# An antibody Fv against a Methanomicrobiales zinc-finger protein

The site posed a problem of mixed chemistry: nonpolar side chains, which are favorable to bury, lay beside charged ones, which are costly to strip of water without a partner. The target was a transcription factor zinc-finger domain-containing protein from Methanomicrobiales, possibly just one domain of it. Every structure and outcome here was computed, so the effects on binding are plausible estimates and not measurements.

Target sequence: MNGVNSCPRCSGHAVFKIEPSGRSHKSGYFQCPNCGLKLGEVVATNAVPDSAIQEYAAISWDRKAQRWRPEDE

Starting Fv: VH: QVQLVESGPEMRKPGESLKISCKTSGYTYPDDYFAWVRQLPGKGLQWMGIIYVGNGDTRYHPSVQGHVTMSTDSSLTTAYLQWSSLKASDTGIYYCARNEDGGFDLSEFISWGQGTLVTVSS VL: DIQLTQSPDSLAVSLGERATINCKSSQSLKSPNTKFSYLAWYQHKSGQPPKLLFFWTALQASGVSDRFSGSGSGTDFTLTIDNLQAEDVALYYCQHNLNPEWNFGQGTKLEIK

Predicted complex (target, then binder):
Amino acid sequence: MNGVNSCPRCSGHAVFKIEPSGRSHKSGYFQCPNCGLKLGEVVATNAVPDSAIQEYAAISWDRKAQRWRPEDE
Amino acid sequence: QVQLVESGPEMRKPGESLKISCKTSGYTYPDDYFAWVRQLPGKGLQWMGIIYVGNGDTRYHPSVQGHVTMSTDSSLTTAYLQWSSLKASDTGIYYCARNEDGGFDLSEFISWGQGTLVTVSS
Amino acid sequence: DIQLTQSPDSLAVSLGERATINCKSSQSLKSPNTKFSYLAWYQHKSGQPPKLLFFWTALQASGVSDRFSGSGSGTDFTLTIDNLQAEDVALYYCQHNLNPEWNFGQGTKLEIK
Repeated sequence: MNGVNSCPRCSGHAVFKIEPSGRSHKSGYFQCPNCGLKLGEVVATNAVPDSAIQEYAAISWDRKAQRWRPEDE
Repeated sequence: QVQLVESGPEMRKPGESLKISCKTSGYTYPDDYFAWVRQLPGKGLQWMGIIYVGNGDTRYHPSVQGHVTMSTDSSLTTAYLQWSSLKASDTGIYYCARNEDGGFDLSEFISWGQGTLVTVSS
Repeated sequence: DIQLTQSPDSLAVSLGERATINCKSSQSLKSPNTKFSYLAWYQHKSGQPPKLLFFWTALQASGVSDRFSGSGSGTDFTLTIDNLQAEDVALYYCQHNLNPEWNFGQGTKLEIK
């Protein structure tokens, strides 16, 4: 939400999510709550701050959203 | 998934020209780039340079500046690495690499070709 | 010109143990605008192209085992491989792209003891 482009599929506002990825890692990404589109997923060890993961995931969402095409599904 | 397929192995004599290729299977965007990385016998990986797809801008490592030329085709799906005059010291394996899917950090070489063996001997 | 020096040049580690590879930069790789350092790690197995393991020091590339981790900041960086497996035998390189050059470290050969 903070600085990310609108969802390219439905114009909704994506929100950052973070979840465990095994015992020692975590996954961060943005997901549109309206249509479910998920972009910008990155994995890091648990020692990486969530805010750092969010910073990268936001940049990744914006770039992937700009290039998104229906045929990419 | 972008896939990169390089041209086959080459054998040449010193002084001969050579152009090798790296073809992508995917769509290319103006801010995409191709990189060339080589491994000479007994040496580690060496970054040779990059070419930006949209405008053709190149940056060369100083050790190859003036010795090689990087280019792309008009459809922007094939990158080339070219010598006008090969040296025996050019013998090695040449990899192409490409950023993928909006990468903004040049260290993110996610897609790689299989490598082209270039042998230059008299 | 920013130089990367890896240590050790080679190491042998028993299966199931931890391997640690260090990379030192002659200048700071910290981003002026983020808390990240611009340092990547690659794995290069004989007969295969290089494979990206980590970028921005600690962000994991797709398809990389959770046994691997990247850490460090500024000038000192570490690649760690826990529970070493036979398939981890390879050369490992750190790499930066901070202007003006994109240099690889000299490489570290990892073998099974």

Numbering runs sequentially along each chain, not by an antibody scheme. Binder residues carry VH or VL, and all others belong to the target. At the start, VH faced Arg63, Lys64, Arg67 and Arg69, while VL covered helical Ala52, Glu55 and Tyr56 and strand residues His25, Val42 and Val43. Each variant was built on and compared with the parent, the best design up to that point.

## 1. VH Y27W + VH G102A

The predicted verdict on VH Y27W + VH G102A was neutral for binding. In CDR-H1, VH Trp27 lay against Arg69 as the tyrosine had. In CDR-H3, VH Ala102 kept the glycine's backbone hydrogen bond to Arg63. Both swaps preserved existing contacts, and neither was kept.

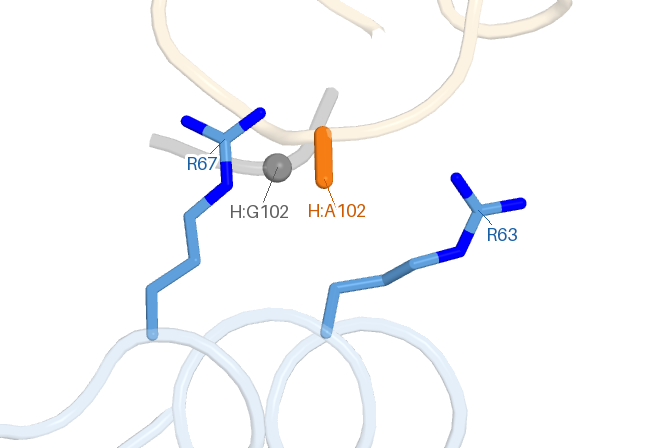
VH G102A is shown near target Arg63 and Arg67, with the old side chain gray, the new one orange and target residues blue. The close-ups each come from a single predicted structure, whose polar contacts are dashed; the text counts only contacts that most of the models share.

## 2. VH Y29F + VL A58V

Set against the parent, VH Y29F + VL A58V was a stronger predicted binder and became the new parent. Without the hydroxyl, VH Phe29 lost a hydrogen bond to the Arg67 backbone but still rested on that residue. In CDR-L2, VL Ala58 had only grazed Val43, Ala44, Thr45 and Val48, whereas valine sat firmly against Val48. VL Phe36 also gained contact with Tyr56. Better nonpolar burial was a plausible cause, though neither swap was tested alone.

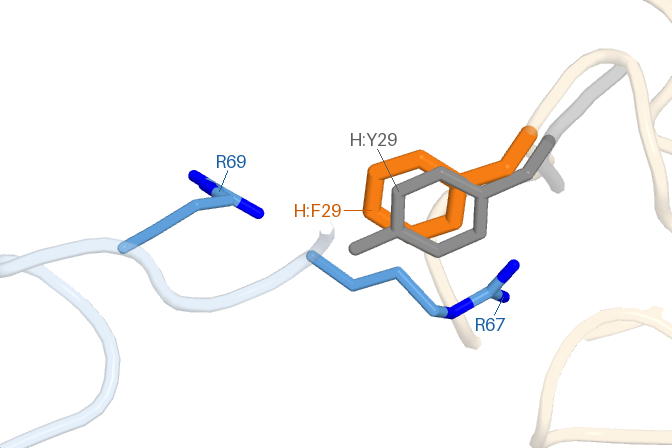
VH Y29F is shown with target Arg67 and Arg69.

## 3. VL K35Y

When VL K35Y was introduced, predicted binding improved, and the swap was carried forward. The CDR-L1 lysine had merely brushed Glu55. Tyrosine lay across Val48, Pro49 and Ala52, where a target loop meets a helix. A broad ring probably suited this nonpolar patch better than a flexible, charged chain, enough to outweigh the loss of contact between VL Trp56 and Ile59.

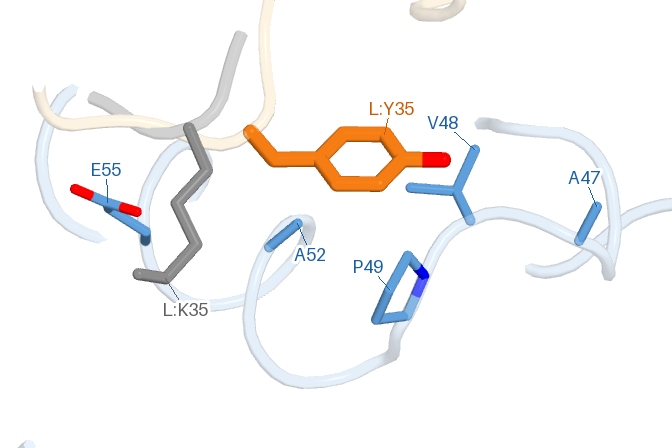
VL K35Y is shown with target Ala47, Val48, Pro49, Ala52 and Glu55.

## 4. VL T34I

Predicted affinity was compromised by VL T34I, so the parent stayed. The CDR-L1 threonine had leaned on Glu55, but isoleucine found no lasting partner. A larger, wholly nonpolar side chain may have been a poor neighbor for the carboxylate. A contact between VH Phe29 and Arg69, present in the parent, also disappeared.

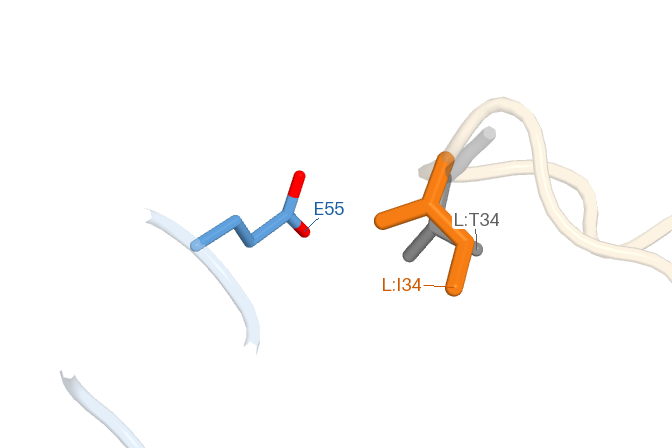
VL T34I is shown beside target Glu55.

## 5. VH D101M + VL L59P

For modelled binding, VH D101M + VL L59P was very harmful, and the pair was dropped. In CDR-H3, VH Asp101 had contacted Arg63 and formed a salt bridge with Lys64; methionine made only a backbone hydrogen bond to Arg63. In CDR-L2, VL Leu59 had spanned Val42 and Tyr56, while proline reached only Tyr56 and may have strained the loop. VH Phe29 again left Arg69. Either swap could have caused the large decline.

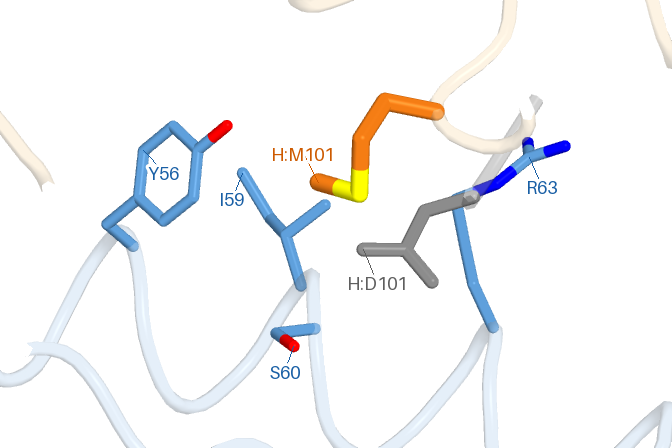
VH D101M is shown with target Tyr56, Ile59, Ser60 and Arg63, the old binder overlaid on the new pose.

## 6. VH D101G + VH G102L

The computed verdict on VH D101G + VH G102L was neutral, and the parent stood. VH Gly101 gave up the Lys64 salt bridge and only skimmed Arg63 and Arg67. VH Leu102 held no consistent contact where glycine had grazed Arg67, and VH Phe29 lost Arg69. The salt bridge therefore looked dispensable, perhaps because exposed ion pairs barely repay their desolvation.

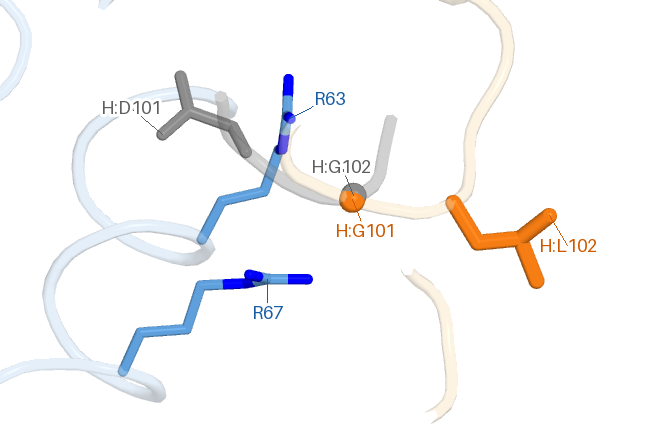
VH D101G + VH G102L is shown with target Arg63 and Arg67, the old binder overlaid on the new pose.

## 7. VH V53A

The VH V53A variant was predicted to bind about as well as the parent and was not kept. Neither residue at this CDR-H2 position engaged the target. Elsewhere, Arg63 gained a salt bridge from VH Asp31 and a backbone hydrogen bond from VH Gly103, to no net benefit. VH Phe29 lost Arg69 here too, suggesting that this contact mattered little.

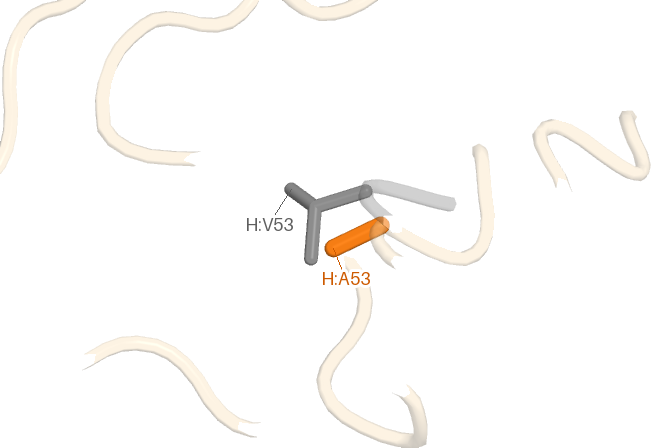
VH V53A is shown, with no target residue near enough to draw.

## 8. VH D31Y + VL S31I

With VH D31Y + VL S31I introduced, expected binding was essentially unchanged, as was the choice of parent. In CDR-H1, VH Tyr31 traded the aspartate's salt bridge with Arg67 for ring contact with Gln66 and Arg67, possibly an even exchange. VL position 31, in CDR-L1, stayed clear of the target as either residue. The contact between VH Phe29 and Arg69 was again absent.

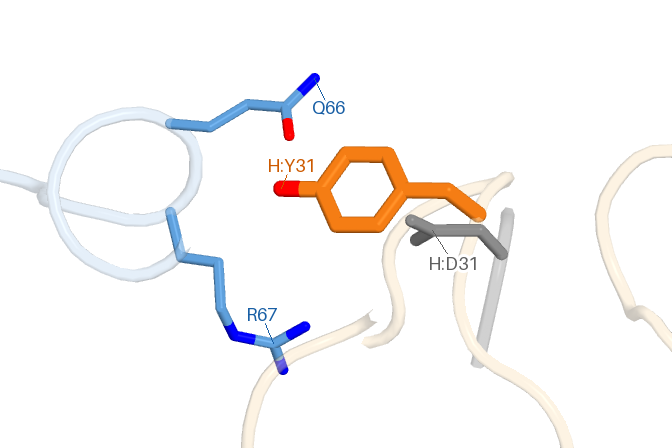
VH D31Y is shown with target Gln66 and Arg67.

## 9. VH D101G + VL T34S

Predicted affinity improved with VH D101G + VL T34S, which became the parent. VH Gly101 again surrendered the Lys64 salt bridge for glancing contact with Arg63 and Arg67, and VL Ser34 touched Glu55 more lightly than threonine had. These thinner contacts did not explain the gain. Glycine may have relaxed CDR-H3, or a small hydroxyl side chain may have suited Glu55, but the effects could not be separated.

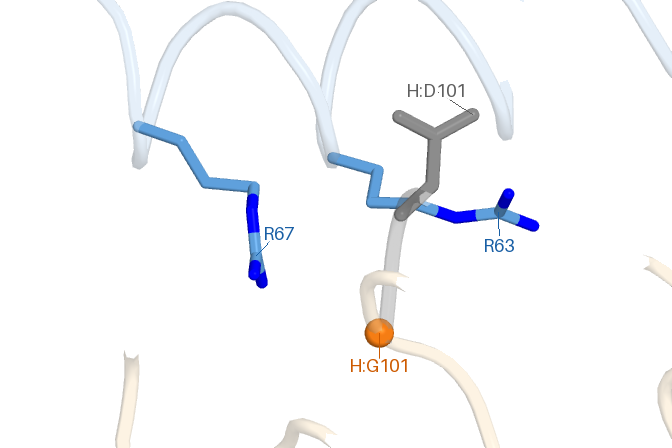
VH D101G is shown with target Arg63 and Arg67, the old binder overlaid on the new pose.

## 10. VH G102L + VL K30L

For predicted binding, VH G102L + VL K30L was harmful and was discarded. VH Leu102 pressed against Arg63, which glycine had only brushed, while VL position 30 in CDR-L1 had no stable target contact before or after. The contacts did not account for the decline. Since VH G102L had been tolerated in variant 6, it could not simply be blamed.

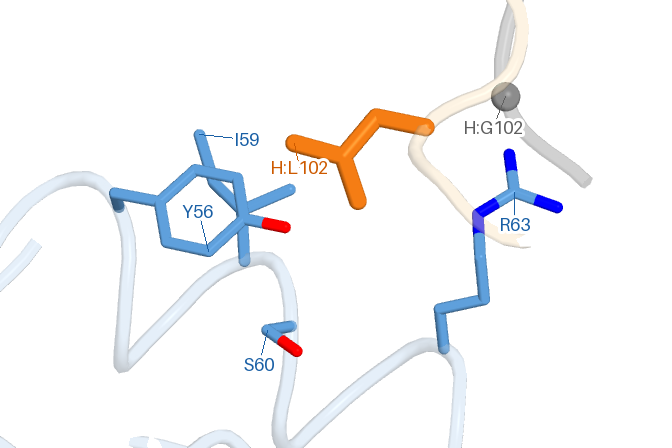
VH G102L is shown with target Tyr56, Ile59, Ser60 and Arg63.

## 11. VL Y35T + VL L59S

The predicted verdict on VL Y35T + VL L59S was strongly destabilizing for binding, and the parent was retained. VL Tyr35 had covered Val48, Pro49 and Ala52, and VL Leu59 had bridged Val42 and Tyr56. The variant could not be placed reliably on the target, so its contacts were unknown. Small polar residues presumably left both nonpolar patches uncovered.

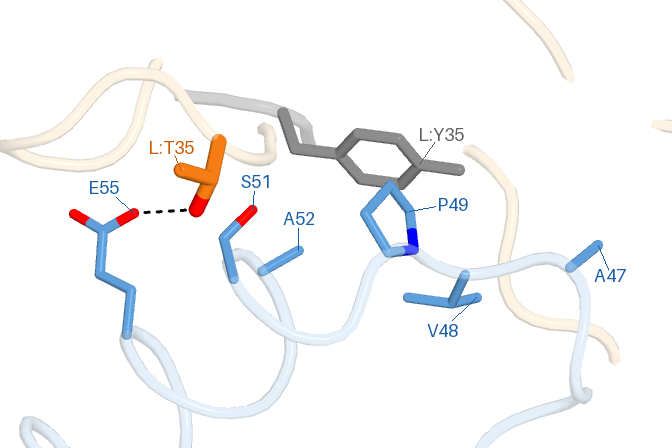
VL Y35T is shown with target Ala47, Val48, Pro49, Ser51, Ala52 and Glu55.

## 12. VH F104E

Set against the parent, VH F104E was an equivalent binder in the model and was not adopted. This CDR-H3 phenylalanine had contacted Ile59 and Arg63 in the starting design but no longer did, and glutamate found no partner either. VH Gly101 gained a backbone hydrogen bond to Arg63, and VH Arg98 no longer sat near the like-charged Arg67, without evident benefit.

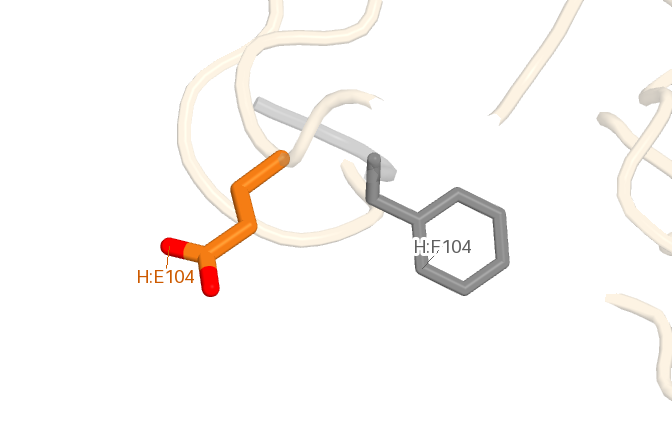
VH F104E is shown with the old binder overlaid on the new pose and no target residue near enough to draw.

## 13. VH E108Y

Introducing VH E108Y brought no real change in predicted binding, and the parent stayed. The CDR-H3 glutamate had made a hydrogen bond to Tyr56 and a salt bridge with Arg63, and tyrosine replaced neither. VL Ser34 gained a hydrogen bond to Glu55. Either that compensated, or the glutamate's bonds had been worth little.

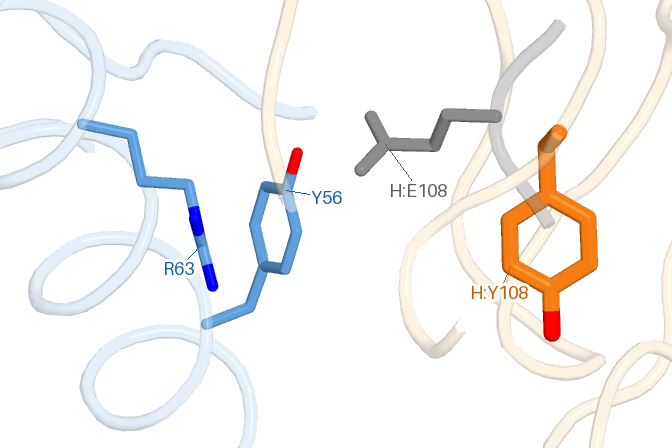
VH E108Y is shown with target Tyr56 and Arg63.

## 14. VH D31Y

Computed affinity was essentially unaltered by VH D31Y alone, which was not kept. In place of the Arg67 salt bridge, tyrosine lay along Gln66 and Arg67 and hydrogen-bonded to the Gln66 backbone. Arginine can pair with a carboxylate or rest against a ring, and here the two seemed interchangeable.

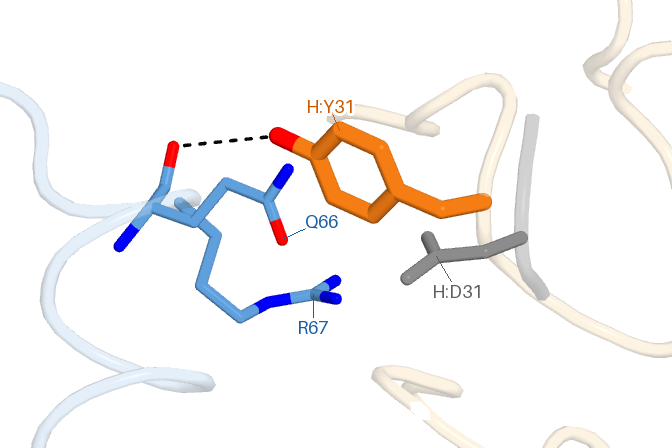
VH D31Y is shown beside target Gln66 and Arg67.

## 15. VH G102L + VL F36N

For expected binding, VH G102L + VL F36N was detrimental, so the parent stood. VH Leu102 added packing and a backbone hydrogen bond at Arg63. In CDR-L1, VL Phe36 had covered Ala52, Glu55 and Tyr56; asparagine stayed against Ala52 and hydrogen-bonded to its backbone and to Glu55, but lost Tyr56.

Elsewhere, VH Glu100 bonded to Lys64 and Arg67, VL Ser34 bonded to Glu55, and VH Arg98 left Arg67. However, VH Glu108 lost its Arg63 salt bridge and VL Tyr35 lost Val48. The new polar bonds probably failed to repay the lost nonpolar cover, although neither swap was isolated.

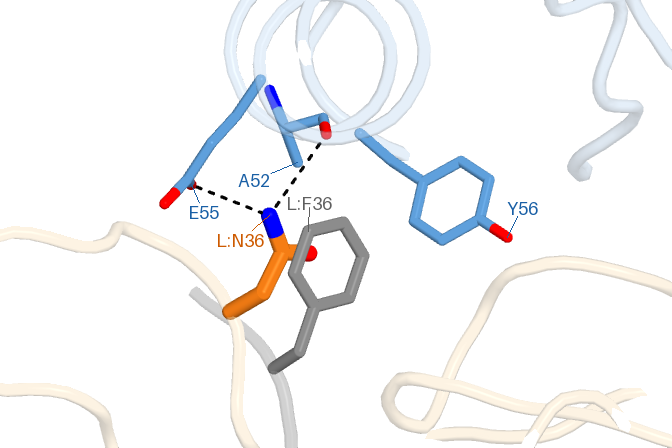
VL F36N is shown with target Ala52, Glu55 and Tyr56.

## 16. VH F29G + VL F55M

The modelled verdict on VH F29G + VL F55M was destabilizing for binding, and neither swap was kept. VH Gly29 scarcely reached Arg67, where the ring had rested, and VH Asp31 lost its salt bridge there. VH Tyr27 and VH Glu100 moved against Arg67, and VH Glu108 bonded to Ser60. In the framework, VL Met55 still met Tyr56, as phenylalanine had. The loss of either ring could have been responsible.

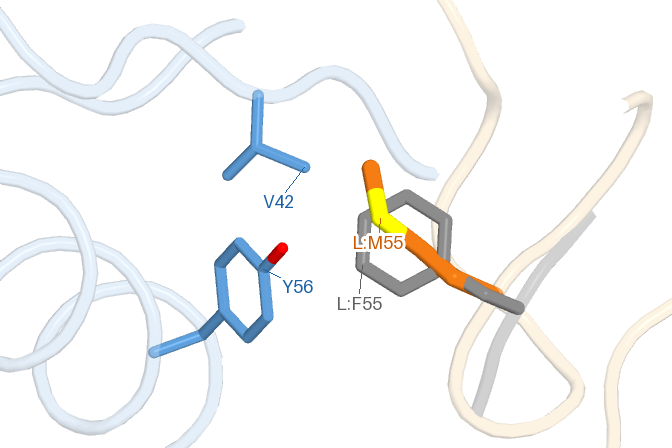
VL F55M is shown with target Val42 and Tyr56.

## 17. VL Y35A + VL L59S

The VL Y35A + VL L59S variant was a far weaker predicted binder than the parent and was dropped. It removed the ring over Val48, Pro49 and Ala52 and the leucine between Val42 and Tyr56, and no trustworthy binding mode emerged. Alanine thus rescued the pair no better than threonine. Earlier designs had docked without VL Tyr35, which cast suspicion on VL L59S, though it was never tested alone.

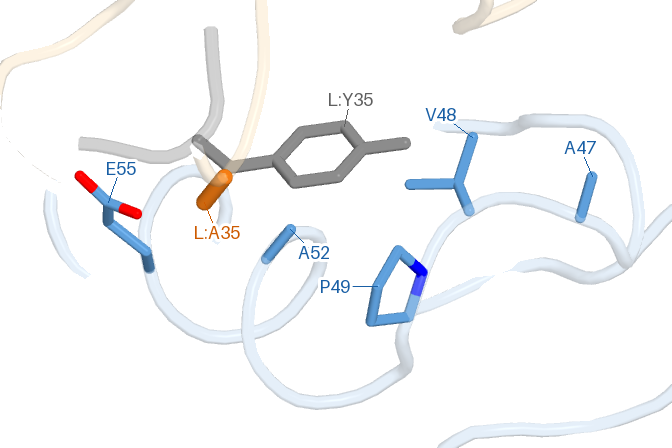
VL Y35A is shown with target Ala47, Val48, Pro49, Ala52 and Glu55, the variant overlaid on the earlier design's pose.

## The final design

Variant 9 was the best overall, carrying VH Y29F + VH D101G + VL T34S + VL K35Y + VL A58V. It was predicted to bind far better than the start, with a confidently modelled interface.

Final Fv: VH: QVQLVESGPEMRKPGESLKISCKTSGYTFPDDYFAWVRQLPGKGLQWMGIIYVGNGDTRYHPSVQGHVTMSTDSSLTTAYLQWSSLKASDTGIYYCARNEGGGFDLSEFISWGQGTLVTVSS VL: DIQLTQSPDSLAVSLGERATINCKSSQSLKSPNSYFSYLAWYQHKSGQPPKLLFFWTVLQASGVSDRFSGSGSGTDFTLTIDNLQAEDVALYYCQHNLNPEWNFGQGTKLEIK

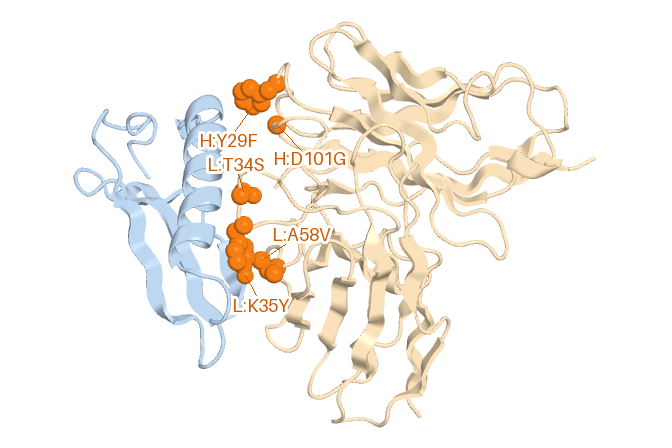
The final complex is shown with the target pale blue, the binder pale orange and the side chains changed from the start as orange spheres.

## What this target wants

The predictions favored nonpolar cover from VL: an aromatic at VL 35 over Val48, Pro49 and Ala52, probably helped by VL Val58, and leucine at VL 59 between Val42 and Tyr56. VL Phe36, VL Phe55 and VL Trp56 surrounded Tyr56, while VL Gln60 paired backbones with Val43. Beside Glu55, a small hydroxyl residue at VL 34 was preferred to isoleucine.

On the basic side, the favored design kept a ring at VH 29 against Arg67, flanked by VH Asp31 and VH Asp32. Individual salt bridges looked negotiable, since those from VH 31, VH 101 and VH 108 could each be given up without a predicted net loss.

The predictions argued against stripping rings from the interface, even in exchange for hydrogen bonds, and most strongly against replacing VL Leu59. Every variant that did so fared far worse, though always with a second swap present.